Reading an antibody interface with a LuxR-type protein

The target is an HTH luxR-type domain-containing protein from Actinomycetota: MSRADEDPELTREDIVLLQAMSTDDTLEAIARRLDTSVRTLRRRSRSLHDRIGVSGRVEAAVWAACRGLVSR

The starting binder is an antibody Fv: VH: QVQLQQPGAELVKPGASVKMSCKASGYTFTDSLMTWVKQRPGQGLEWIGDILPSYKYINYNEKFKSKATLTVDTSSSTAYMQLRSLTSEDSAVYYCARSDSYYTGSGDALDYWGQGTSVTVSS VL: DIVLTQSPVSLAVSLGQRATISCRASESVYLLGKNFMYWYQQKPGQAPKLLIYRASNLESGIPARFSGSGSRTDFTLTIHPVEADDVATYYCQQSKLNTSTFGGGTKLEIK

Modelled complex:
Amino acid sequence: MSRADEDPELTREDIVLLQAMSTDDTLEAIARRLDTSVRTLRRRSRSLHDRIGVSGRVEAAVWAACRGLVSR
Amino acid sequence: QVQLQQPGAELVKPGASVKMSCKASGYTFTDSLMTWVKQRPGQGLEWIGDILPSYKYINYNEKFKSKATLTVDTSSSTAYMQLRSLTSEDSAVYYCARSDSYYTGSGDALDYWGQGTSVTVSS
Amino acid sequence: DIVLTQSPVSLAVSLGQRATISCRASESVYLLGKNFMYWYQQKPGQAPKLLIYRASNLESGIPARFSGSGSRTDFTLTIHPVEADDVATYYCQQSKLNTSTFGGGTKLEIK
């Protein structure tokens, strides 16, 4: 499988989700753009936030920006 | 065993479009990026773009945005690339290649490649 | 776009000697504590084959005489000792985030 010794275990799906959720878009707009449901977005966001140690969408966006994953 | 099956050759007329396939087997198709690469005869590799099948999320090289369209059919585990407005500059071998599902692990390393589709744009 | 400049364009090396191929990136490919740099081997008529991922990690099944080094903008592929089977063109690739680029390639020949 993948190597993730010192890294947080992020899939390409996680990166796409972080980038999409770091915008002003509503969950409905993001779900439509990613061809998924709002329910799935919320579930995956919660799992992602837990793995990177943040408590919400704003903190996740800051986490991503500080690491160069998004522009802000 | 991971396999990416591509048709061997396509002969097409200038100005036409061609849609080529990359049929994947031996892994979970929706978990990995599928990448497309161009190589003209005697030339280097050019990244065209990639698609993440789970979200149908696409990144294009700006050079190819008006030339290529990437799609997937998840029910058949097949990725497609359509090239439009063909010219002699589009005569090349086109590869599909996949990456591992873990971005922070082996990342976007292209660990399995198709054998390529040779596109010839005839006059 | 991150431009990758490979040097030399071609080289000829005697069997058993060391081949050194350079790849220089116009911007750092360092992200999340890792260098998103990859090396591929391509023999005529074949698809490329992954040799090195994340700058210095040897892909499974690749001989230990291949190694990668470097960080941020300057990377090196080393082949030591060079064998006849190594005649090929070598490409570096960066995939630091949403877009990717390849180097121009380096052709290795045996003297």

The site centers on the target helix carrying Arg12, Glu13, Ile15, Val16 and Gln19, together with the loop leading into it. The heavy chain also reaches target Leu34, Asp35 and Arg44, while the light chain covers target Arg67, Gly68 and Leu69. All structures here are computed models, and all outcomes are predictions drawn from them rather than measurements. Numbering runs sequentially along each chain. Each candidate is compared with the working design, the best one so far.

Light-chain Leu97 rests against target Leu69, and its backbone hydrogen-bonds to target Arg12. Would L97G disrupt binding to the target?

Result: Yes, predicted binding is severely disrupted, and no reliable pose emerges. Glycine keeps the backbone atoms, so lost packing or a floppier loop is the likely cause.

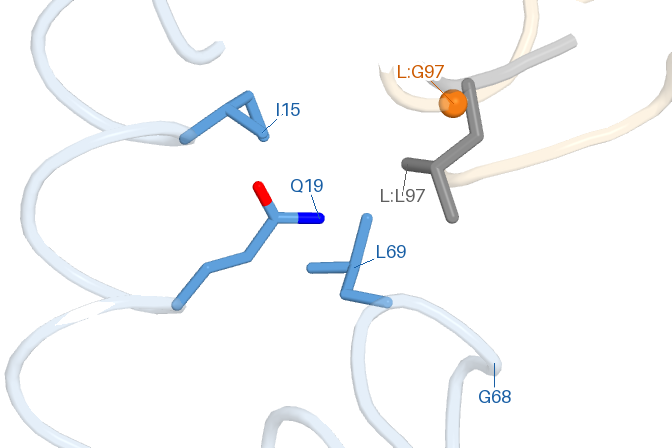
Light-chain L97G is shown with the old side chain in gray, the new residue in orange, and target Ile15, Gln19, Gly68 and Leu69 in blue. Here and below, any dashes link polar atoms that lie close in one sampled model; the text follows the consensus of the predictions, so the two can differ.

Heavy-chain Ser54, in CDR-H2, sits against target Glu13 and hydrogen-bonds to it. Is the binder improved by S54R?

Result: It appears not; predicted binding worsens greatly, and the binder cannot be placed with confidence. Arginine could pair with glutamate in principle, but it may be too long for a spot that serine already spans.

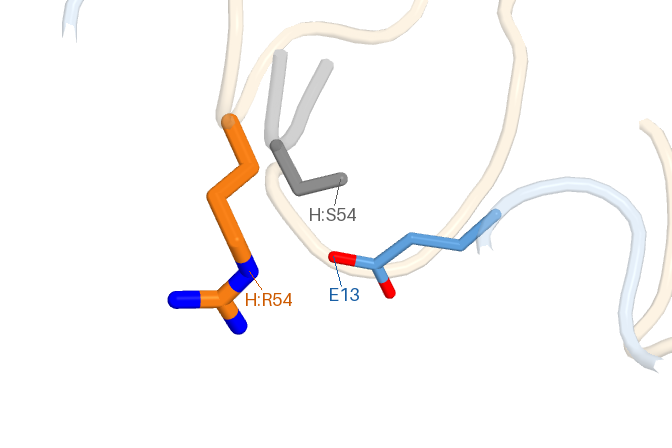
Heavy-chain S54R is shown with target Glu13.

Light-chain Asn98, in CDR-L3, hydrogen-bonds to target Gln19. Could N98A give the binder a tighter hold?

Result: No, the predicted hold is far looser and the pose uncertain. Alanine's side chain cannot hydrogen-bond, which suggests that this polar contact matters.

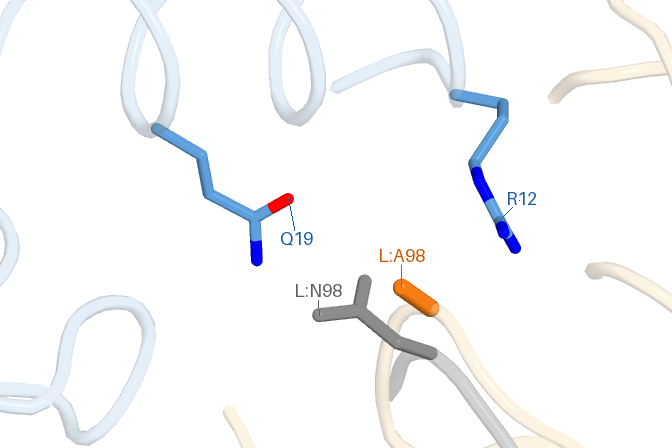
Light-chain N98A is shown with target Arg12 and Gln19.

Heavy-chain Leu52 lies against target Arg12 and Glu13. Would L52V disrupt binding?

Result: Yes, modeled binding weakens, with no dependable pose. Valine is still hydrophobic, but it is shorter and may not reach the helix.

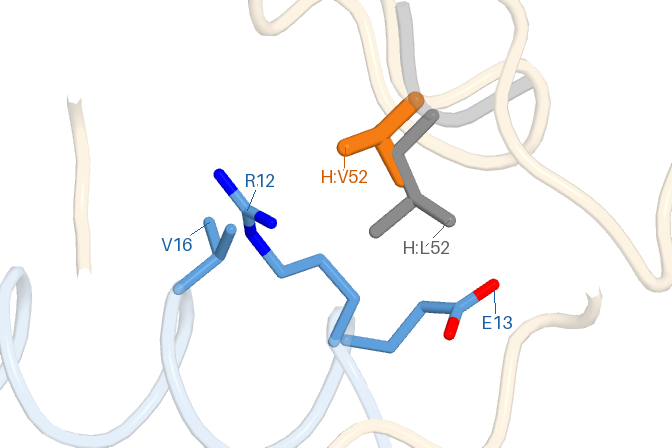
Heavy-chain L52V is shown with target Arg12, Glu13 and Val16.

Light-chain Leu31, in CDR-L1, covers target Gly68 and Leu69. Is the binder improved by L31F?

Result: It appears not; predicted binding is much worse, and the complex is poorly defined. A broad, rigid ring may not fit against this target loop as leucine does.

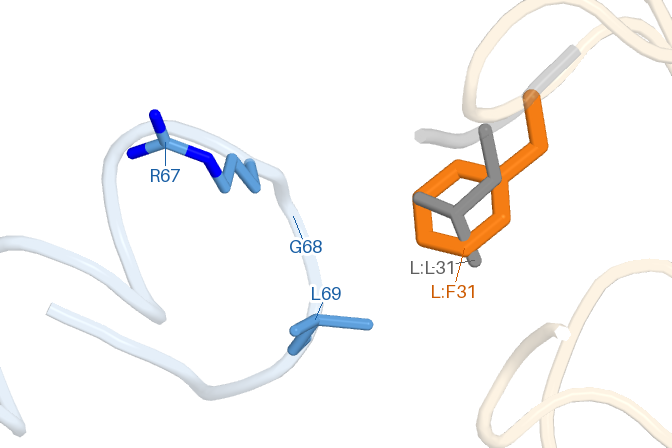
Light-chain L31F is shown with target Arg67, Gly68 and Leu69.

Heavy-chain Ser101, in CDR-H3, only grazes target Thr11 and Arg12. Could S101Y tighten the hold?

Result: No, a far looser hold is predicted, without a trustworthy pose. Light contact need not mean spare room, and tyrosine probably crowds the loop.

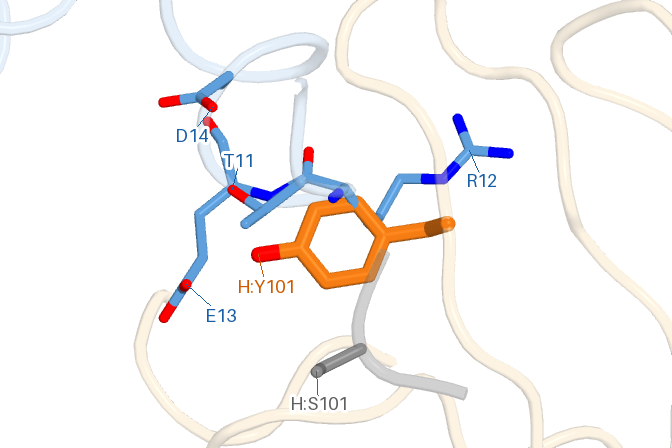
Heavy-chain S101Y is laid onto the earlier design's pose, with target Thr11, Arg12, Glu13 and Asp14.

Heavy-chain Leu33, in CDR-H1, leans on target Arg12. Would L33D disrupt binding?

Result: Yes, predicted binding falls, and the binder's placement is unclear. Although its charge complements arginine, aspartate gives up nonpolar surface and may be costly to bury.

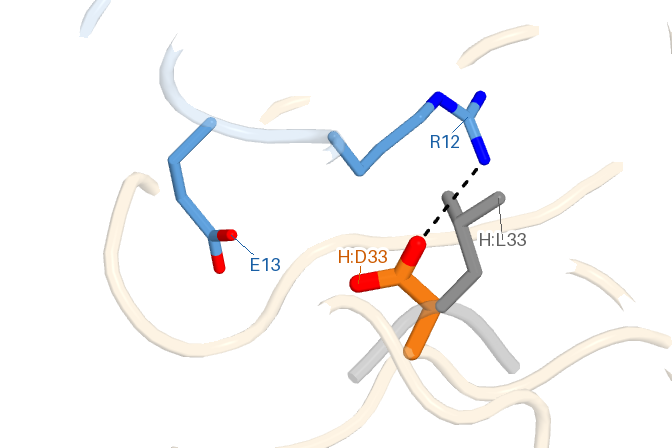
Heavy-chain L33D is shown with target Arg12 and Glu13.

Heavy-chain Tyr103 lies across target Thr11, Arg12 and Ile15 and shares a backbone hydrogen bond with target Leu10. Is the binder improved by Y103S?

Result: It appears not; computed binding worsens sharply, and no convincing pose is found. Serine probably cannot replace the ring's broad packing.

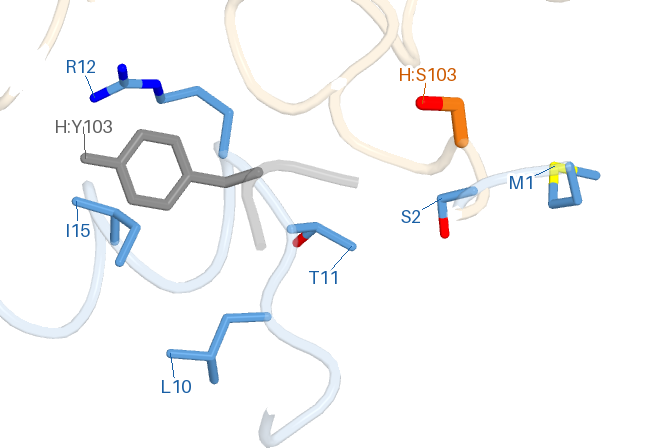
Heavy-chain Y103S is laid onto the earlier design's pose, with target residues including Leu10, Thr11, Arg12 and Ile15.

Heavy-chain Ser101 still just brushes target Thr11 and Arg12. Could S101P give a tighter hold?

Result: No, the predicted hold stays similar, so the starting binder remains the working design. Proline's backbone hydrogen-bonds to that of target Arg12, and heavy-chain Tyr102 gains contact with target Glu9. The contacts do not explain why these additions bring no benefit.

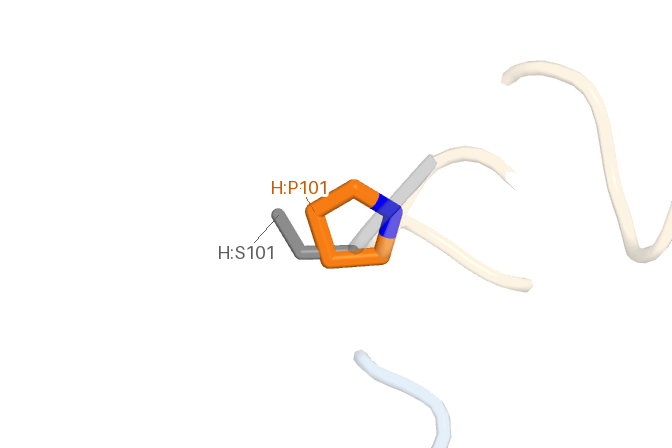
Heavy-chain S101P is shown with no target residue close enough to draw.

Heavy-chain Tyr102 rests on target Thr11. Would Y102S disrupt binding?

Result: No, it enhances predicted binding, and the substitution enters the working design. Serine trades that packing for a hydrogen bond to target Glu9, which heavy-chain Thr104 now touches too. A small polar residue may let CDR-H3 settle closer to this acidic loop.

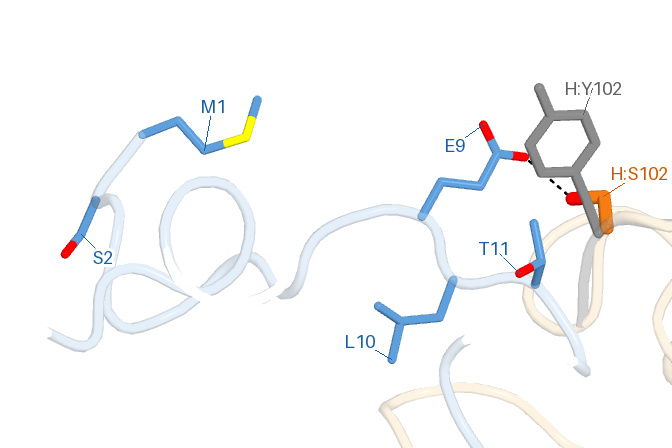
Heavy-chain Y102S is shown with target residues including Glu9, Leu10 and Thr11.

Light-chain Asn98 offers its amide to target Gln19 in a hydrogen bond. Is the binder improved by N98Q?

Result: It appears not; predicted binding worsens. Glutamine loses the bond and makes only glancing contact with target Gln19. Taken with the alanine candidate, this suggests that the position needs both a polar group and a suitable reach.

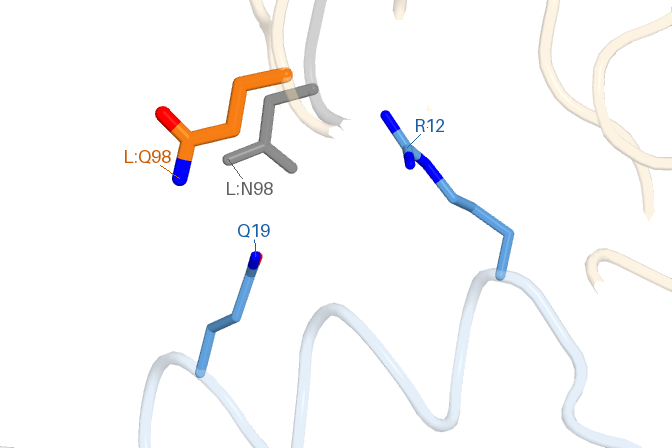
Light-chain N98Q is shown with target Arg12 and Gln19.

Heavy-chain Ser101, now followed by another serine, has only marginal contact with target Thr11 and Arg12. Could S101G tighten the hold?

Result: Yes, a tighter hold is predicted, and this candidate becomes the working design. Glycine forms a backbone-to-backbone hydrogen bond with target Arg12. Proline makes that bond without benefit in the starting binder, and tyrosine does badly there, so glycine's small size or flexibility may count as well.

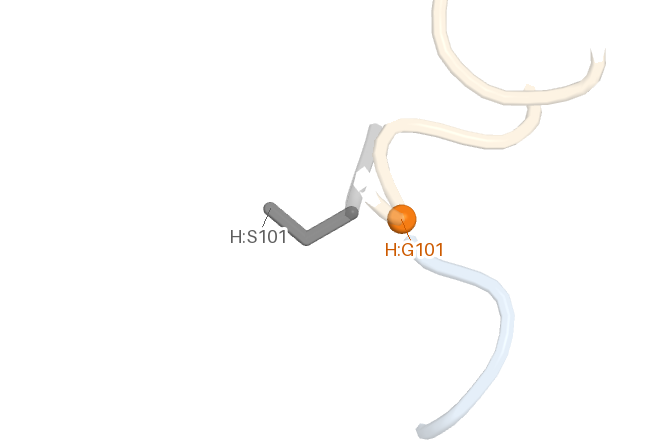
Heavy-chain S101G is shown with no target residue near enough to draw.

Heavy-chain Tyr55, in CDR-H2, nestles among target Glu13, Val16, Leu34 and Arg44 and hydrogen-bonds to that arginine. Would Y55V disrupt binding?

Result: Yes, modeled binding is badly disrupted. Of those partners, valine keeps only Glu13. Heavy-chain Lys56 gains packing against target Asp35, and heavy-chain Asp31 no longer sits near the like charge of target Glu13, but these changes apparently cannot offset losing the ring and its hydroxyl.

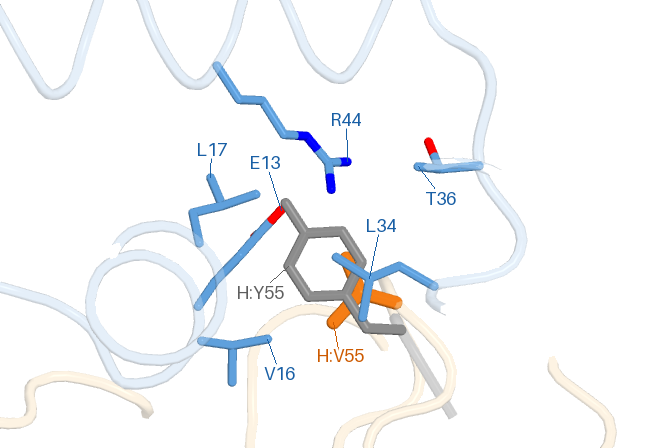
Heavy-chain Y55V is shown with target residues including Glu13, Val16, Leu34 and Arg44.

Heavy-chain Tyr55 combines that same packing with its hydrogen bond to target Arg44. Is the binder improved by Y55F?

Result: It appears not; predicted binding worsens, though less than with valine. Phenylalanine keeps the packing partners and adds target Leu17 and Thr36, but loses the hydrogen bond. Both ring and hydroxyl therefore seem to contribute.

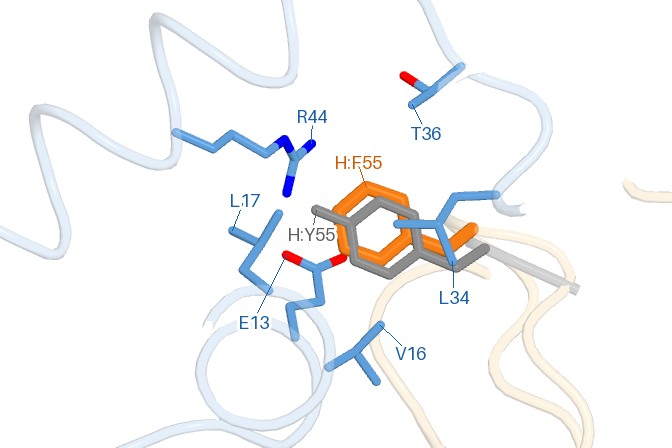
Heavy-chain Y55F is shown with target Glu13, Val16, Leu17, Leu34, Thr36 and Arg44.

Heavy-chain Asp108, in CDR-H3, forms a salt bridge with target Arg12. Could D108H give a tighter hold?

Result: No, the predicted hold is much looser. Histidine touches and hydrogen-bonds to the arginine, and heavy-chain Ser54, Tyr55 and Ser102 gain contacts with target Glu13, Thr36 and Glu9, respectively. None of this compensates, which points to the negative charge as the important feature.

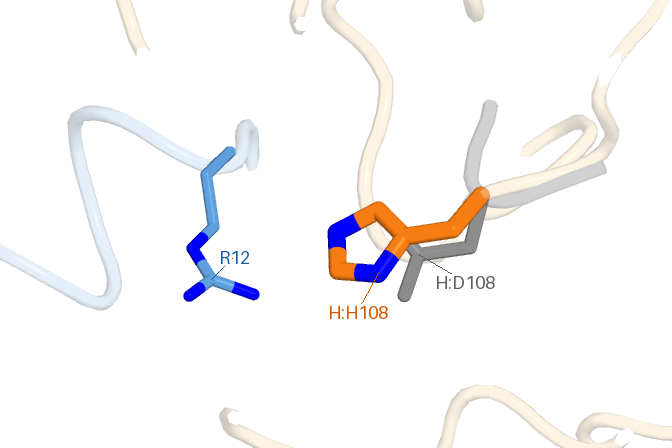
Heavy-chain D108H is shown with target Arg12.

Heavy-chain Tyr103, now preceded by glycine and serine, still covers target Thr11, Arg12 and Ile15 and bonds to the backbone of target Leu10. Would Y103S disrupt binding in this setting?

Result: Yes, predicted binding again drops steeply, leaving no credible pose. The ring seems necessary in both versions of the loop.

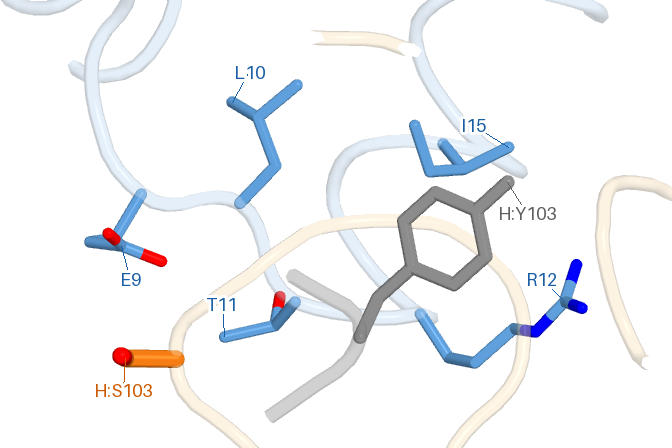
Heavy-chain Y103S is laid onto the earlier design's pose, with target Glu9, Leu10, Thr11, Arg12 and Ile15.

Heavy-chain Tyr57, in CDR-H2, touches target Val16. Is the binder improved by Y57H?

Result: It appears so; predicted binding improves, and the working design takes on the substitution. Histidine keeps the contact, and heavy-chain Leu52 now reaches target Val16 too. The smaller ring may let the loop fit the helix more closely.

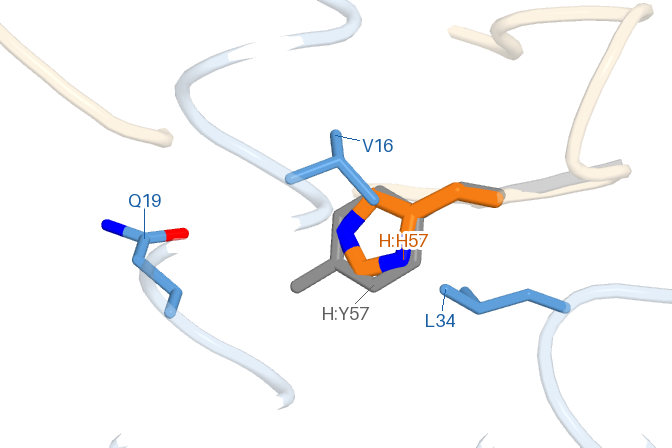
Heavy-chain Y57H is shown with target Val16, Gln19 and Leu34.

Light-chain Lys34, in CDR-L1, forms a salt bridge with target Glu9 in the working design. Could K34R tighten the hold?

Result: No, the predicted hold stays similar, and lysine is retained. Arginine only skims target Asp7, Pro8 and Glu9, and heavy-chain Leu52 loses its contact with target Val16. A positive charge near this acidic stretch may be enough, though the contacts alone do not explain the tolerance.

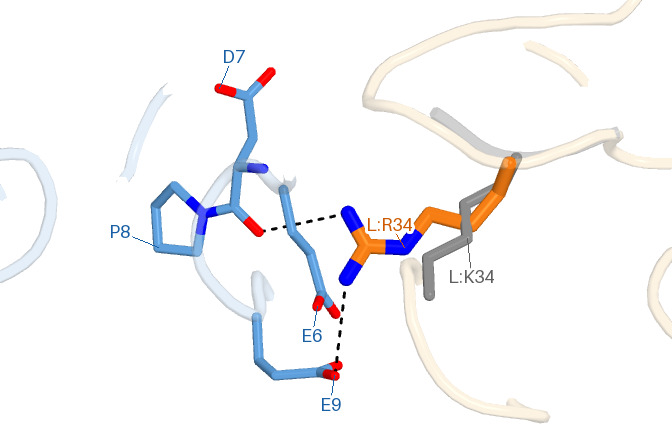
Light-chain K34R is shown with target Glu6, Asp7, Pro8 and Glu9.

The best design overall carries heavy-chain Y57H, S101G and Y102S. It is predicted to bind far better than the starting binder, and its interface is modeled with confidence.

Its sequence is: VH: QVQLQQPGAELVKPGASVKMSCKASGYTFTDSLMTWVKQRPGQGLEWIGDILPSYKHINYNEKFKSKATLTVDTSSSTAYMQLRSLTSEDSAVYYCARSDGSYTGSGDALDYWGQGTSVTVSS VL: DIVLTQSPVSLAVSLGQRATISCRASESVYLLGKNFMYWYQQKPGQAPKLLIYRASNLESGIPARFSGSGSRTDFTLTIHPVEADDVATYYCQQSKLNTSTFGGGTKLEIK

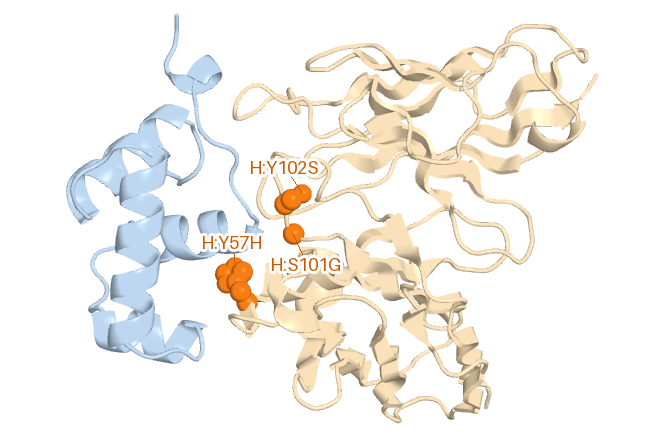
The whole final complex is shown with the target in pale blue, the binder in pale orange and the side chains that differ from the start as orange spheres.

Against this target, the predictions favor a binder that surrounds target Arg12 with a negative charge at heavy-chain 108, a tyrosine at heavy-chain 103 and a leucine at heavy-chain 52. Nearby, they favor heavy-chain Tyr55, with its ring against target Val16 and Leu34 and its hydroxyl available to target Arg44. Short polar side chains suit heavy-chain 54 and light-chain 98, facing target Glu13 and Gln19, while leucines at light-chain 31 and 97 suit the patch around target Leu69.

Smaller residues are favored at selected heavy-chain positions: histidine at 57, glycine at 101 and serine at 102. That serine's hydrogen bond to target Glu9 is absent from the final model, where heavy-chain Thr104 and Gly105 and light-chain Lys34 engage the glutamate, so loop fit may matter more than the single bond.

The predictions argue against adding bulk at heavy-chain 54 or 101 or light-chain 31, trimming the tyrosines and leucines that carry the interface, lengthening light-chain Asn98, or removing the charge of heavy-chain Asp108. They also discourage adding a charge merely because its opposite lies nearby, as at heavy-chain 33 and 54.